Researcher: The target is a bacterial DUF1330 domain-containing protein, possibly just one domain of it: MSAFLIFHGTIIDADKFSEYAQAVPATLSPFDGSITLRGKADSVLCGKHQHAIIASLRFPDLQSAHGWYHSPAYQALIPKRDQAADFTVISYEALD

The starting antibody Fv, with each chain numbered sequentially, is: VH: EVQLVESGGGLVQPGGSLRLSCAASGFTISDYYIHWVRQAPGKGLEWVAAISASSGRIYYADSVKGRFTISADTSKNTAYLQMNSLRAEDTAVYYCSRWDYATQDSVWGQGTLVTVSS VL: DIQMTQSPSSLSASVGDRVTITCRASQDIVKALAWYQQKPGKAPKLLIYSADKLKSGVPSRFSGSRSGTDFTLTISSLQPEDFATYYCQQNDGFIWTFGQGTKVEIK

Predicted starting complex, target first:
């Protein structure tokens, strides 16, 4: 079963976010991950949601998604990530 | 608690075949990639192959591609390495191993010896 | 493929000596490097993960460091139980690579 991660975020520092975002793709390839979607929130049509941006990352399986998130390469970016943005990150098993 | 136990090693002639087993206990193999790593007598560690039991995704070292097949049976919580067209240079202790990225920890079995000799 | 070049291949040292072992990665792996100790007839034992983090239960005389693609394992004061072979491992993803090993022998 393939997997994906959804990053819901609010940018705090745009320059640091740009630096973080540019560094992420190199961390994905060892885990066969890719960024599939990016977006800015337009409006909340129902329910409650506070984050302004979204990114979707796809992986071959949950082990690859979690392996990437906890990898030393990605973990090394987290200090800059946290200075740049506030994120909620959720992993999903694809239901196809 | 968490353990890997290899079995199936033995003496085999060049060109022969052998199947190794890696039985897991204390965890579910479908939650991890299971790896095979070998060590020739007096030599260093050489990574051989990896499998995800859940997705079926597989990786091989170039030295074994086309000759070895890694597989898993989740109902038996066991990974396998089918070794065909064996050569003298395949003589080694074969370990199975798991790396847990969340805890940043490794588990290794005790190893099983494969000897390829005429 | 990522290659790990480990040096030296062997060294002789006395109890109490400071021992340094190095690995160089052929490309940037950030901190995706582990160090193992192996004694004869035994499976490798994890010492250091993420380049510089000490595994629980491993003595504090072991430490790891990184400078770019160069990685170092240091034993600050060698003990009798530290005579073994040491390996670095890159684990950036699911294709692993090991250094060729460093045998630490008693002088």
């Amino acid at each position: 079963m393939s997997a994906f991660l959804i990053f819901h975020g609010t940018i705090i520092d745009a320059d640091k976010f740009s630096e973080y975002a540019q560094a992420v793709p190199a961390t994905l390839s060892p885990f066969d991950g890719s960024i599939t979607l990016r977006g800015k929130a337009d409006s909340v049509l129902c329910g409650k949601h506070q984050h302004a941006i979204i990114a979707s990352l796809r992986f071959p399986d949950l082990q690859s998604a979690h392996g990437w998130y906890h990898s030393p390469a990605y973990q090394a970016l987290i200090p800059k990530r946290d200075q740049a943005a506030d994120f909620t990150v959720i992993s999903y098993e694809a239901l196809d | 608690e968490v353990q890997l136990v290899e079995s199936g090693g033995g003496l085999v002639q060049p060109g022969g075949s052998l199947r190794l087993s890696c039985a897991a206990s204390g965890f579910t193999i479908s939650d991890y990639y299971i790896h095979w790593v070998r060590q020739a007598p007096g030599k260093g560690l050489e990574w051989v192959a990896a499998i995800s039991a859940s997705s079926g995704r597989i990786y091989y070292a170039d030295s074994v591609k086309g000759r070895f097949t890694i597989s898993a049976d989740t109902s038996k919580n066991t990974a396998y390495l089918q070794m065909n067209s064996l050569r003298a240079e395949d003589t080694a202790v074969y370990y199975c191993s798991r790396w847990d990225y969340a805890t940043q920890d490794s588990v290794w079995g005790q190893g099983t010896l494969v000897t390829v000799s005429s | 493929d990522i290659q790990m070049t480990q040096s030296p291949s062997s060294l002789s040292a006395s109890v109490g000596d400071r021992v340094t072992i190095t690995c160089r990665a052929s490309q940037d792996i950030v901190k995706a490097l582990a160090w193992y100790q192996q004694k004869p007839g035994k499976a490798p034992k994890l010492l250091i993960y993420s380049a510089d983090k000490l595994k629980s239960g491993v003595p504090s005389r072991f430490s790891g460091s990184r400078s770019g693609t160069d990685f170092t394992l240091t034993i600050s004061s060698l003990q009798p139980e530290d005579f073994a072979t040491y390996y670095c491992q890159q684990n950036d993803g699911f294709i692993w690579t090991f250094g060729q090993g460093t045998k630490v022998e008693i002088k």

Modeller: All structures and outcomes here are model predictions, with no experiment behind them.

Researcher: What does heavy D31N do?

Modeller: Predicted affinity decreases sharply. Heavy Asp31 in CDR-H1 only grazes target Gln63, yet replacing its acid with a neutral amide leaves no reliable binding pose. So faint a contact does not explain the loss.

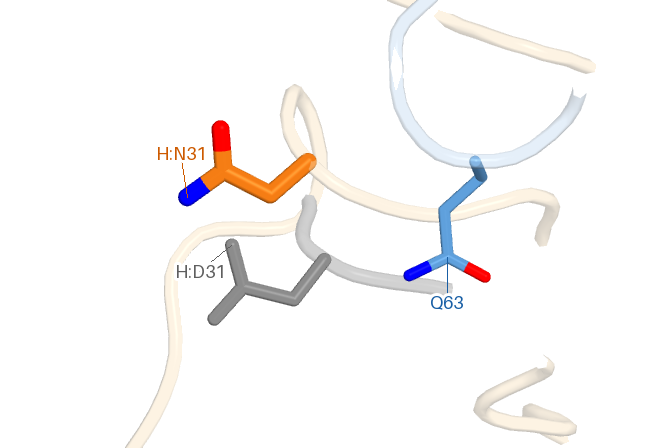
Heavy D31N beside target Gln63, with the old side chain gray, the new one orange and target residues blue. The close-ups each come from a single predicted structure, whose polar contacts are dashed; the discussion ignores those that don't recur across predictions.

Researcher: And heavy Y101F with light F94D?

Modeller: This mutant is a much poorer predicted binder and cannot be placed with confidence. Heavy Tyr101 in CDR-H3 lies against target Phe31 and Gly67, and light Phe94 in CDR-L3 against target Phe31 and Ser64. Losing the tyrosine hydroxyl or putting a charge beside that target ring could be responsible.

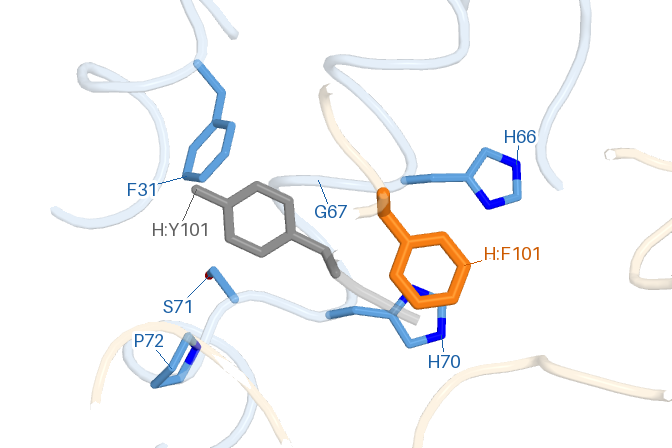
Heavy Y101F near target Phe31, Gly67 and His70.

Researcher: What about heavy Y32H/R57Q with light S50P?

Modeller: They are expected to reduce affinity greatly, leaving the pose uncertain. Heavy Arg57 in CDR-H2 forms a salt bridge with target Asp32, which glutamine cannot keep. But heavy Tyr32 skims target Gln63 and light Ser50 touches target Pro72, so the cause is not isolated.

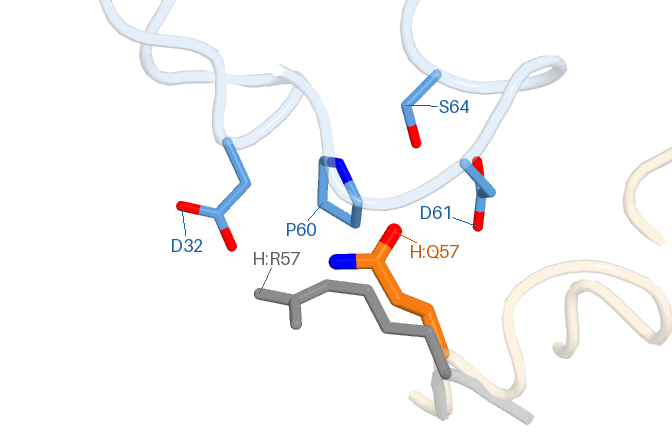
Heavy R57Q overlaid on the earlier pose, near target Asp32 and Pro60.

Researcher: How does heavy S30N/R57E fare?

Modeller: It is predicted to destabilize the complex severely, and no dependable pose emerges. Glutamate would face target Asp32 with a like charge. Heavy Ser30 hydrogen-bonds to target Gln63 through its backbone, which asparagine could in principle preserve, so I suspect the charge reversal.

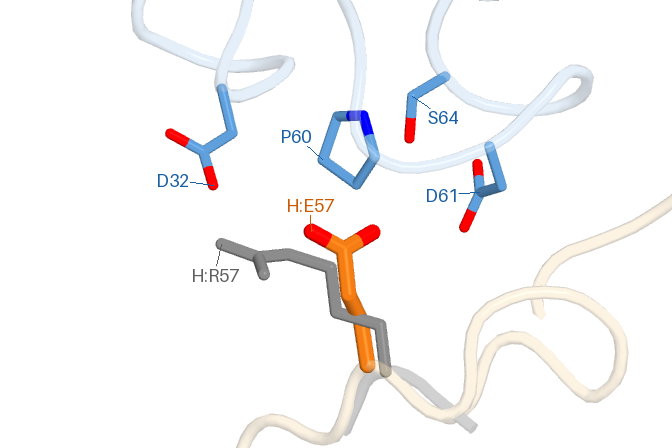
Heavy R57E overlaid on the earlier pose, near target Asp32 and Asp61.

Researcher: Heavy Y101I with light F94M?

Modeller: Predicted affinity decreases steeply, with the binding mode unresolved. Both replacements are hydrophobic, but they remove the rings that meet target Phe31. Flat aromatic shape may matter there.

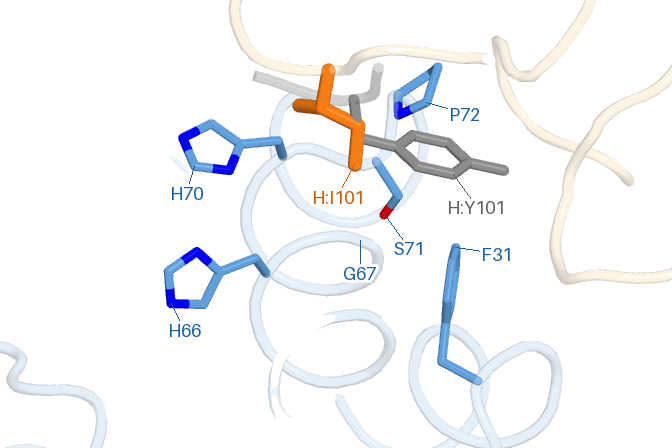
Heavy Y101I overlaid on the earlier pose, near target Phe31 and Gly67.

Researcher: What happens with heavy Y33F alone?

Modeller: The mutant is a far poorer predicted binder, without a trustworthy pose. Heavy Tyr33 in CDR-H1 rests on target Asp61 and Gln63 and hydrogen-bonds to that aspartate. Phenylalanine lacks only the hydroxyl, which suggests that this bond is important.

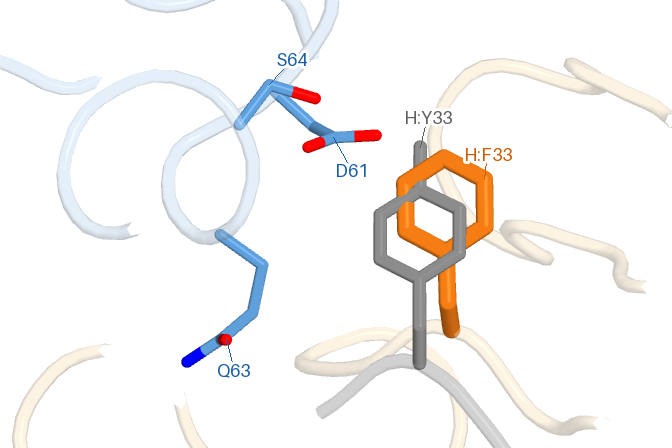
Heavy Y33F near target Asp61, Gln63 and Ser64.

Researcher: And heavy S30L/Y33K/S55G?

Modeller: Together they are expected to reduce affinity heavily, and the placement becomes unreliable. Heavy Tyr33 and Ser55 both give up hydroxyls that bond to target Asp61, and lysine's charge apparently cannot compensate. The leucine near target Gln63 may also contribute.

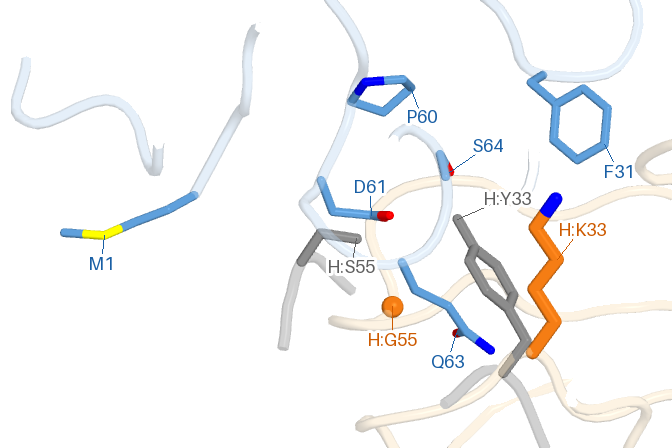
Heavy Y33K/S55G near target Pro60, Asp61 and Gln63.

Researcher: What about heavy R57K/A102Q?

Modeller: Predicted affinity increases, and this becomes the running best. Heavy Lys57 keeps the salt bridge to target Asp32, though not arginine's packing against that residue and target Pro60. In CDR-H3, heavy Gln102 touches target His70 as alanine does, and its longer, polar side chain adds a hydrogen bond to target His66. Heavy Tyr33 also gains one to target Ser64. The new bonds may explain the gain, but neither edit can be credited alone.

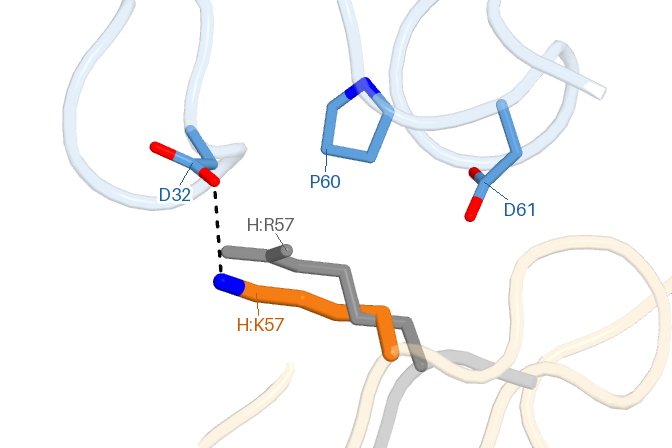
Heavy R57K near target Asp32, Pro60 and Asp61.

Researcher: On that background, heavy Y101L?

Modeller: It is predicted to destabilize the complex greatly, leaving no convincing pose. This single edit shows that leucine cannot stand in for tyrosine against target Phe31 and Gly67. Given the phenylalanine and isoleucine mutants, the ring and hydroxyl may both count.

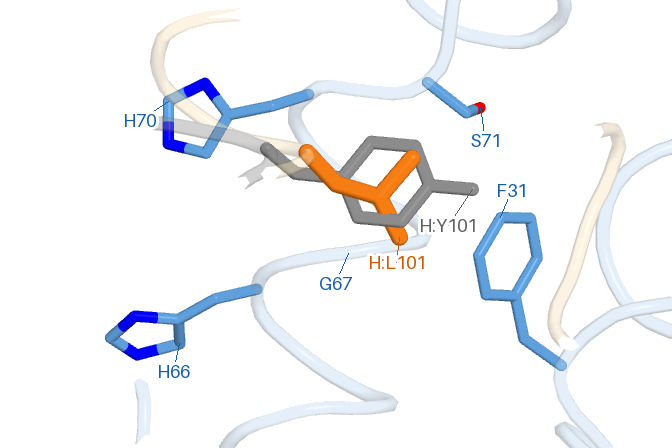
Heavy Y101L near target Phe31, Gly67 and His70.

Researcher: Heavy S52G with light D92N/F94Y?

Modeller: This is a better predicted binder, and all three edits carry forward. Light Tyr94 keeps a ring against target Phe31 and Ser64 and adds a hydrogen bond to the backbone of target Gln63, a plausible source of the gain. Light Asn92 sits on target Pro30 as the aspartate does, and heavy Tyr101 now reaches target Pro72. The mutant absorbs the loss of hydrogen bonds from heavy Ser52 to target Asp61 and from heavy Tyr33 to target Ser64.

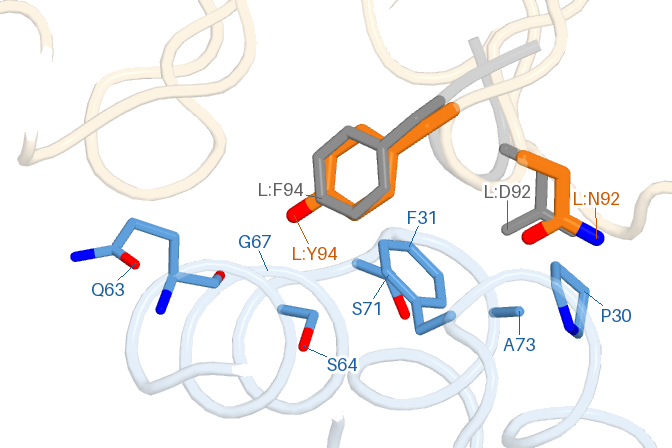
Light D92N/F94Y near target Pro30, Phe31 and Gln63.

Researcher: What does heavy Y33Q/Q102H/Q104S do?

Modeller: Predicted affinity decreases drastically, and the pose is in doubt. The edits replace heavy Tyr33 at target Asp61, along with the glutamines that bond to target His66 and the backbone of target His70. Losing the tyrosine could be enough, judging by heavy Y33F.

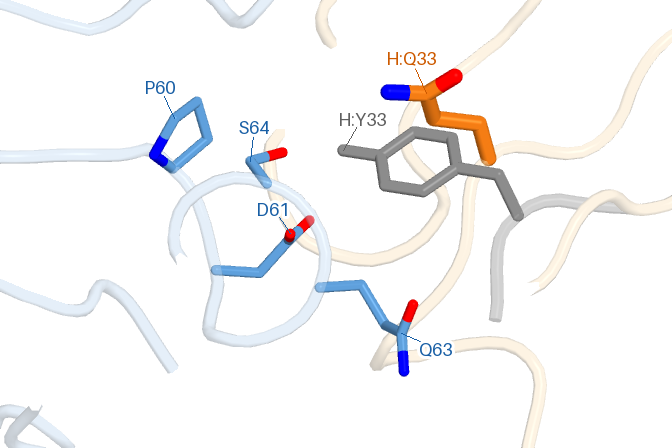
Heavy Y33Q near target Asp61, Gln63 and Ser64.

Researcher: And heavy Q104W with light S50V?

Modeller: The pair is expected to enhance affinity and joins the running best. Heavy position 104 trades its hydrogen bond to the backbone of target His70 for tryptophan packing on target Pro72. Light Val50 in CDR-L2 meets the same proline with a less polar side chain than serine. Covering that nonpolar ring probably outweighs the trade, even though heavy Gln102 also loses its bond to target His66.

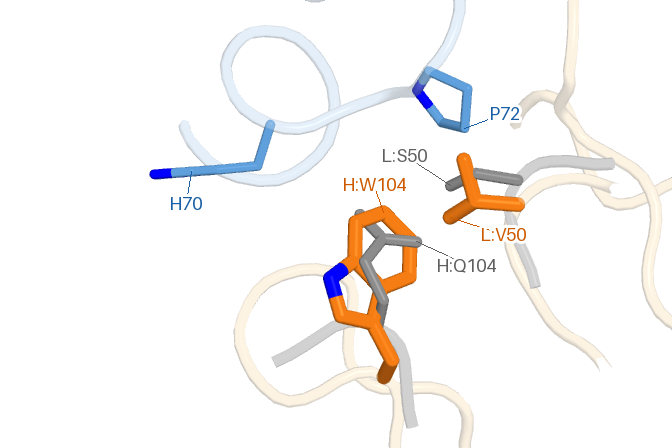
Heavy Q104W and light S50V near target His70 and Pro72.

Researcher: How about heavy S55N with light N92H?

Modeller: The result is a much poorer predicted binder with no settled pose. Heavy Ser55 in CDR-H2 bonds to target Asp61, and light Asn92 rests on target Pro30. Both replacements are larger, so crowding at either site is possible.

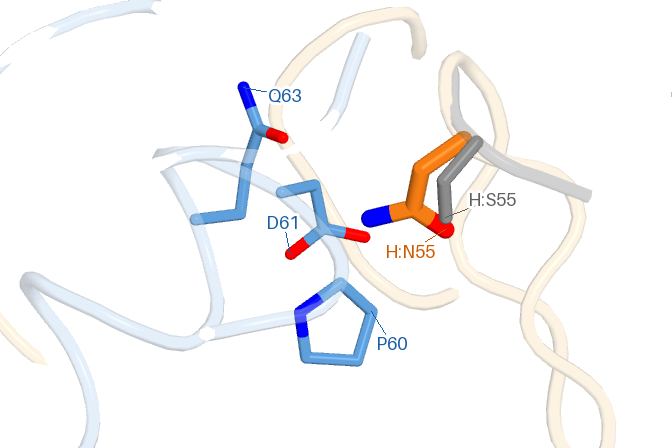
Heavy S55N overlaid on the earlier pose, near target Asp61 and Gln63.

Researcher: Heavy S30Y/S55Y with light G93L?

Modeller: These are predicted to destabilize the complex severely, with no credible placement. They add bulk where heavy serines meet target Gln63 and Asp61, and where light Gly93 brushes target Pro30 and Phe31. Any of those sites may lack room.

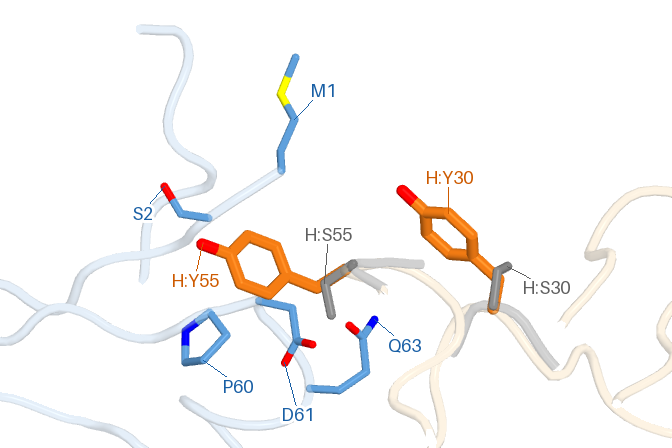
Heavy S30Y/S55Y overlaid on the earlier pose, near target Asp61 and Gln63.

Researcher: What about heavy S54T/S55H?

Modeller: Predicted affinity decreases greatly. Heavy Ser54 hydrogen-bonds to target Gln63, whereas threonine makes no lasting contact. Heavy His55 leans on target Met1 and gives up serine's bond to target Asp61. Heavy Tyr33 regains its bond to target Ser64, but that apparently cannot offset these losses.

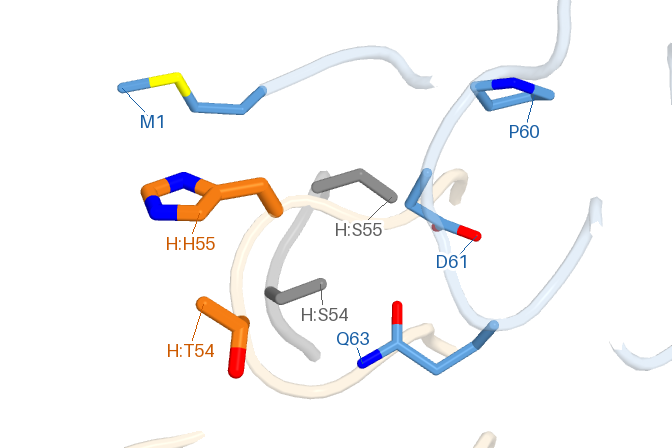
Heavy S54T/S55H near target Met1, Asp61 and Gln63.

Researcher: And light V30Y?

Modeller: It is expected to enhance affinity and becomes the running best. In CDR-L1, light Tyr30 packs against target Ala73, just as valine does. The broader ring may cover this helical surface better, though the contacts themselves do not explain the gain.

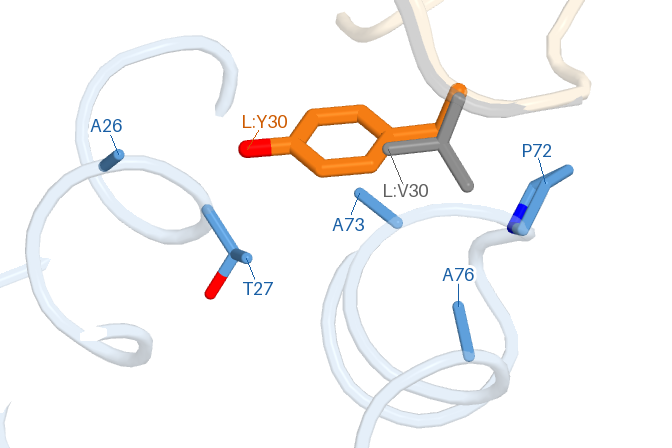
Light V30Y near target Ala26, Thr27 and Ala73.

Researcher: Which design is best overall?

Modeller: The one carrying heavy S52G/R57K/A102Q/Q104W and light V30Y/S50V/D92N/F94Y. It is a far better predicted binder than the start, with a confidently modelled interface. Its sequence is: VH: EVQLVESGGGLVQPGGSLRLSCAASGFTISDYYIHWVRQAPGKGLEWVAAIGASSGKIYYADSVKGRFTISADTSKNTAYLQMNSLRAEDTAVYYCSRWDYQTWDSVWGQGTLVTVSS VL: DIQMTQSPSSLSASVGDRVTITCRASQDIYKALAWYQQKPGKAPKLLIYVADKLKSGVPSRFSGSRSGTDFTLTISSLQPEDFATYYCQQNNGYIWTFGQGTKVEIK

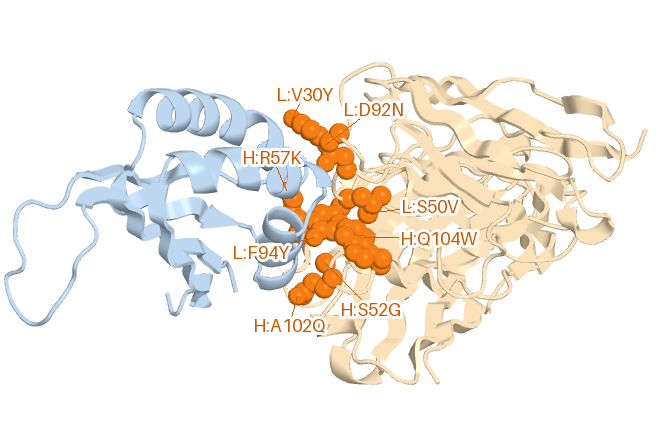
The final complex, with the target pale blue, the binder pale orange and the changed side chains as orange spheres.

Researcher: So what does this target want from a binder?

Modeller: Around target Asp61 and Gln63, the predictions favor hydroxyls: heavy Tyr33 and the small heavy Ser54 and Ser55. They favor a positive charge at heavy 57 opposite target Asp32, and tyrosines at heavy 101 and light 94 against target Phe31. Heavy Gln102 supplies a polar partner for target His70, to which it hydrogen-bonds in the final design. Target Pro72 and Ala73 suit hydrophobic or aromatic cover from heavy Trp104, light Val50 and light Tyr30.

The predictions argue most directly against heavy D31N, Y33F and Y101L. From mutants with several edits, they also suggest avoiding bulk at heavy 55, a neutral or acidic residue at heavy 57, and loss of the ring at light 94.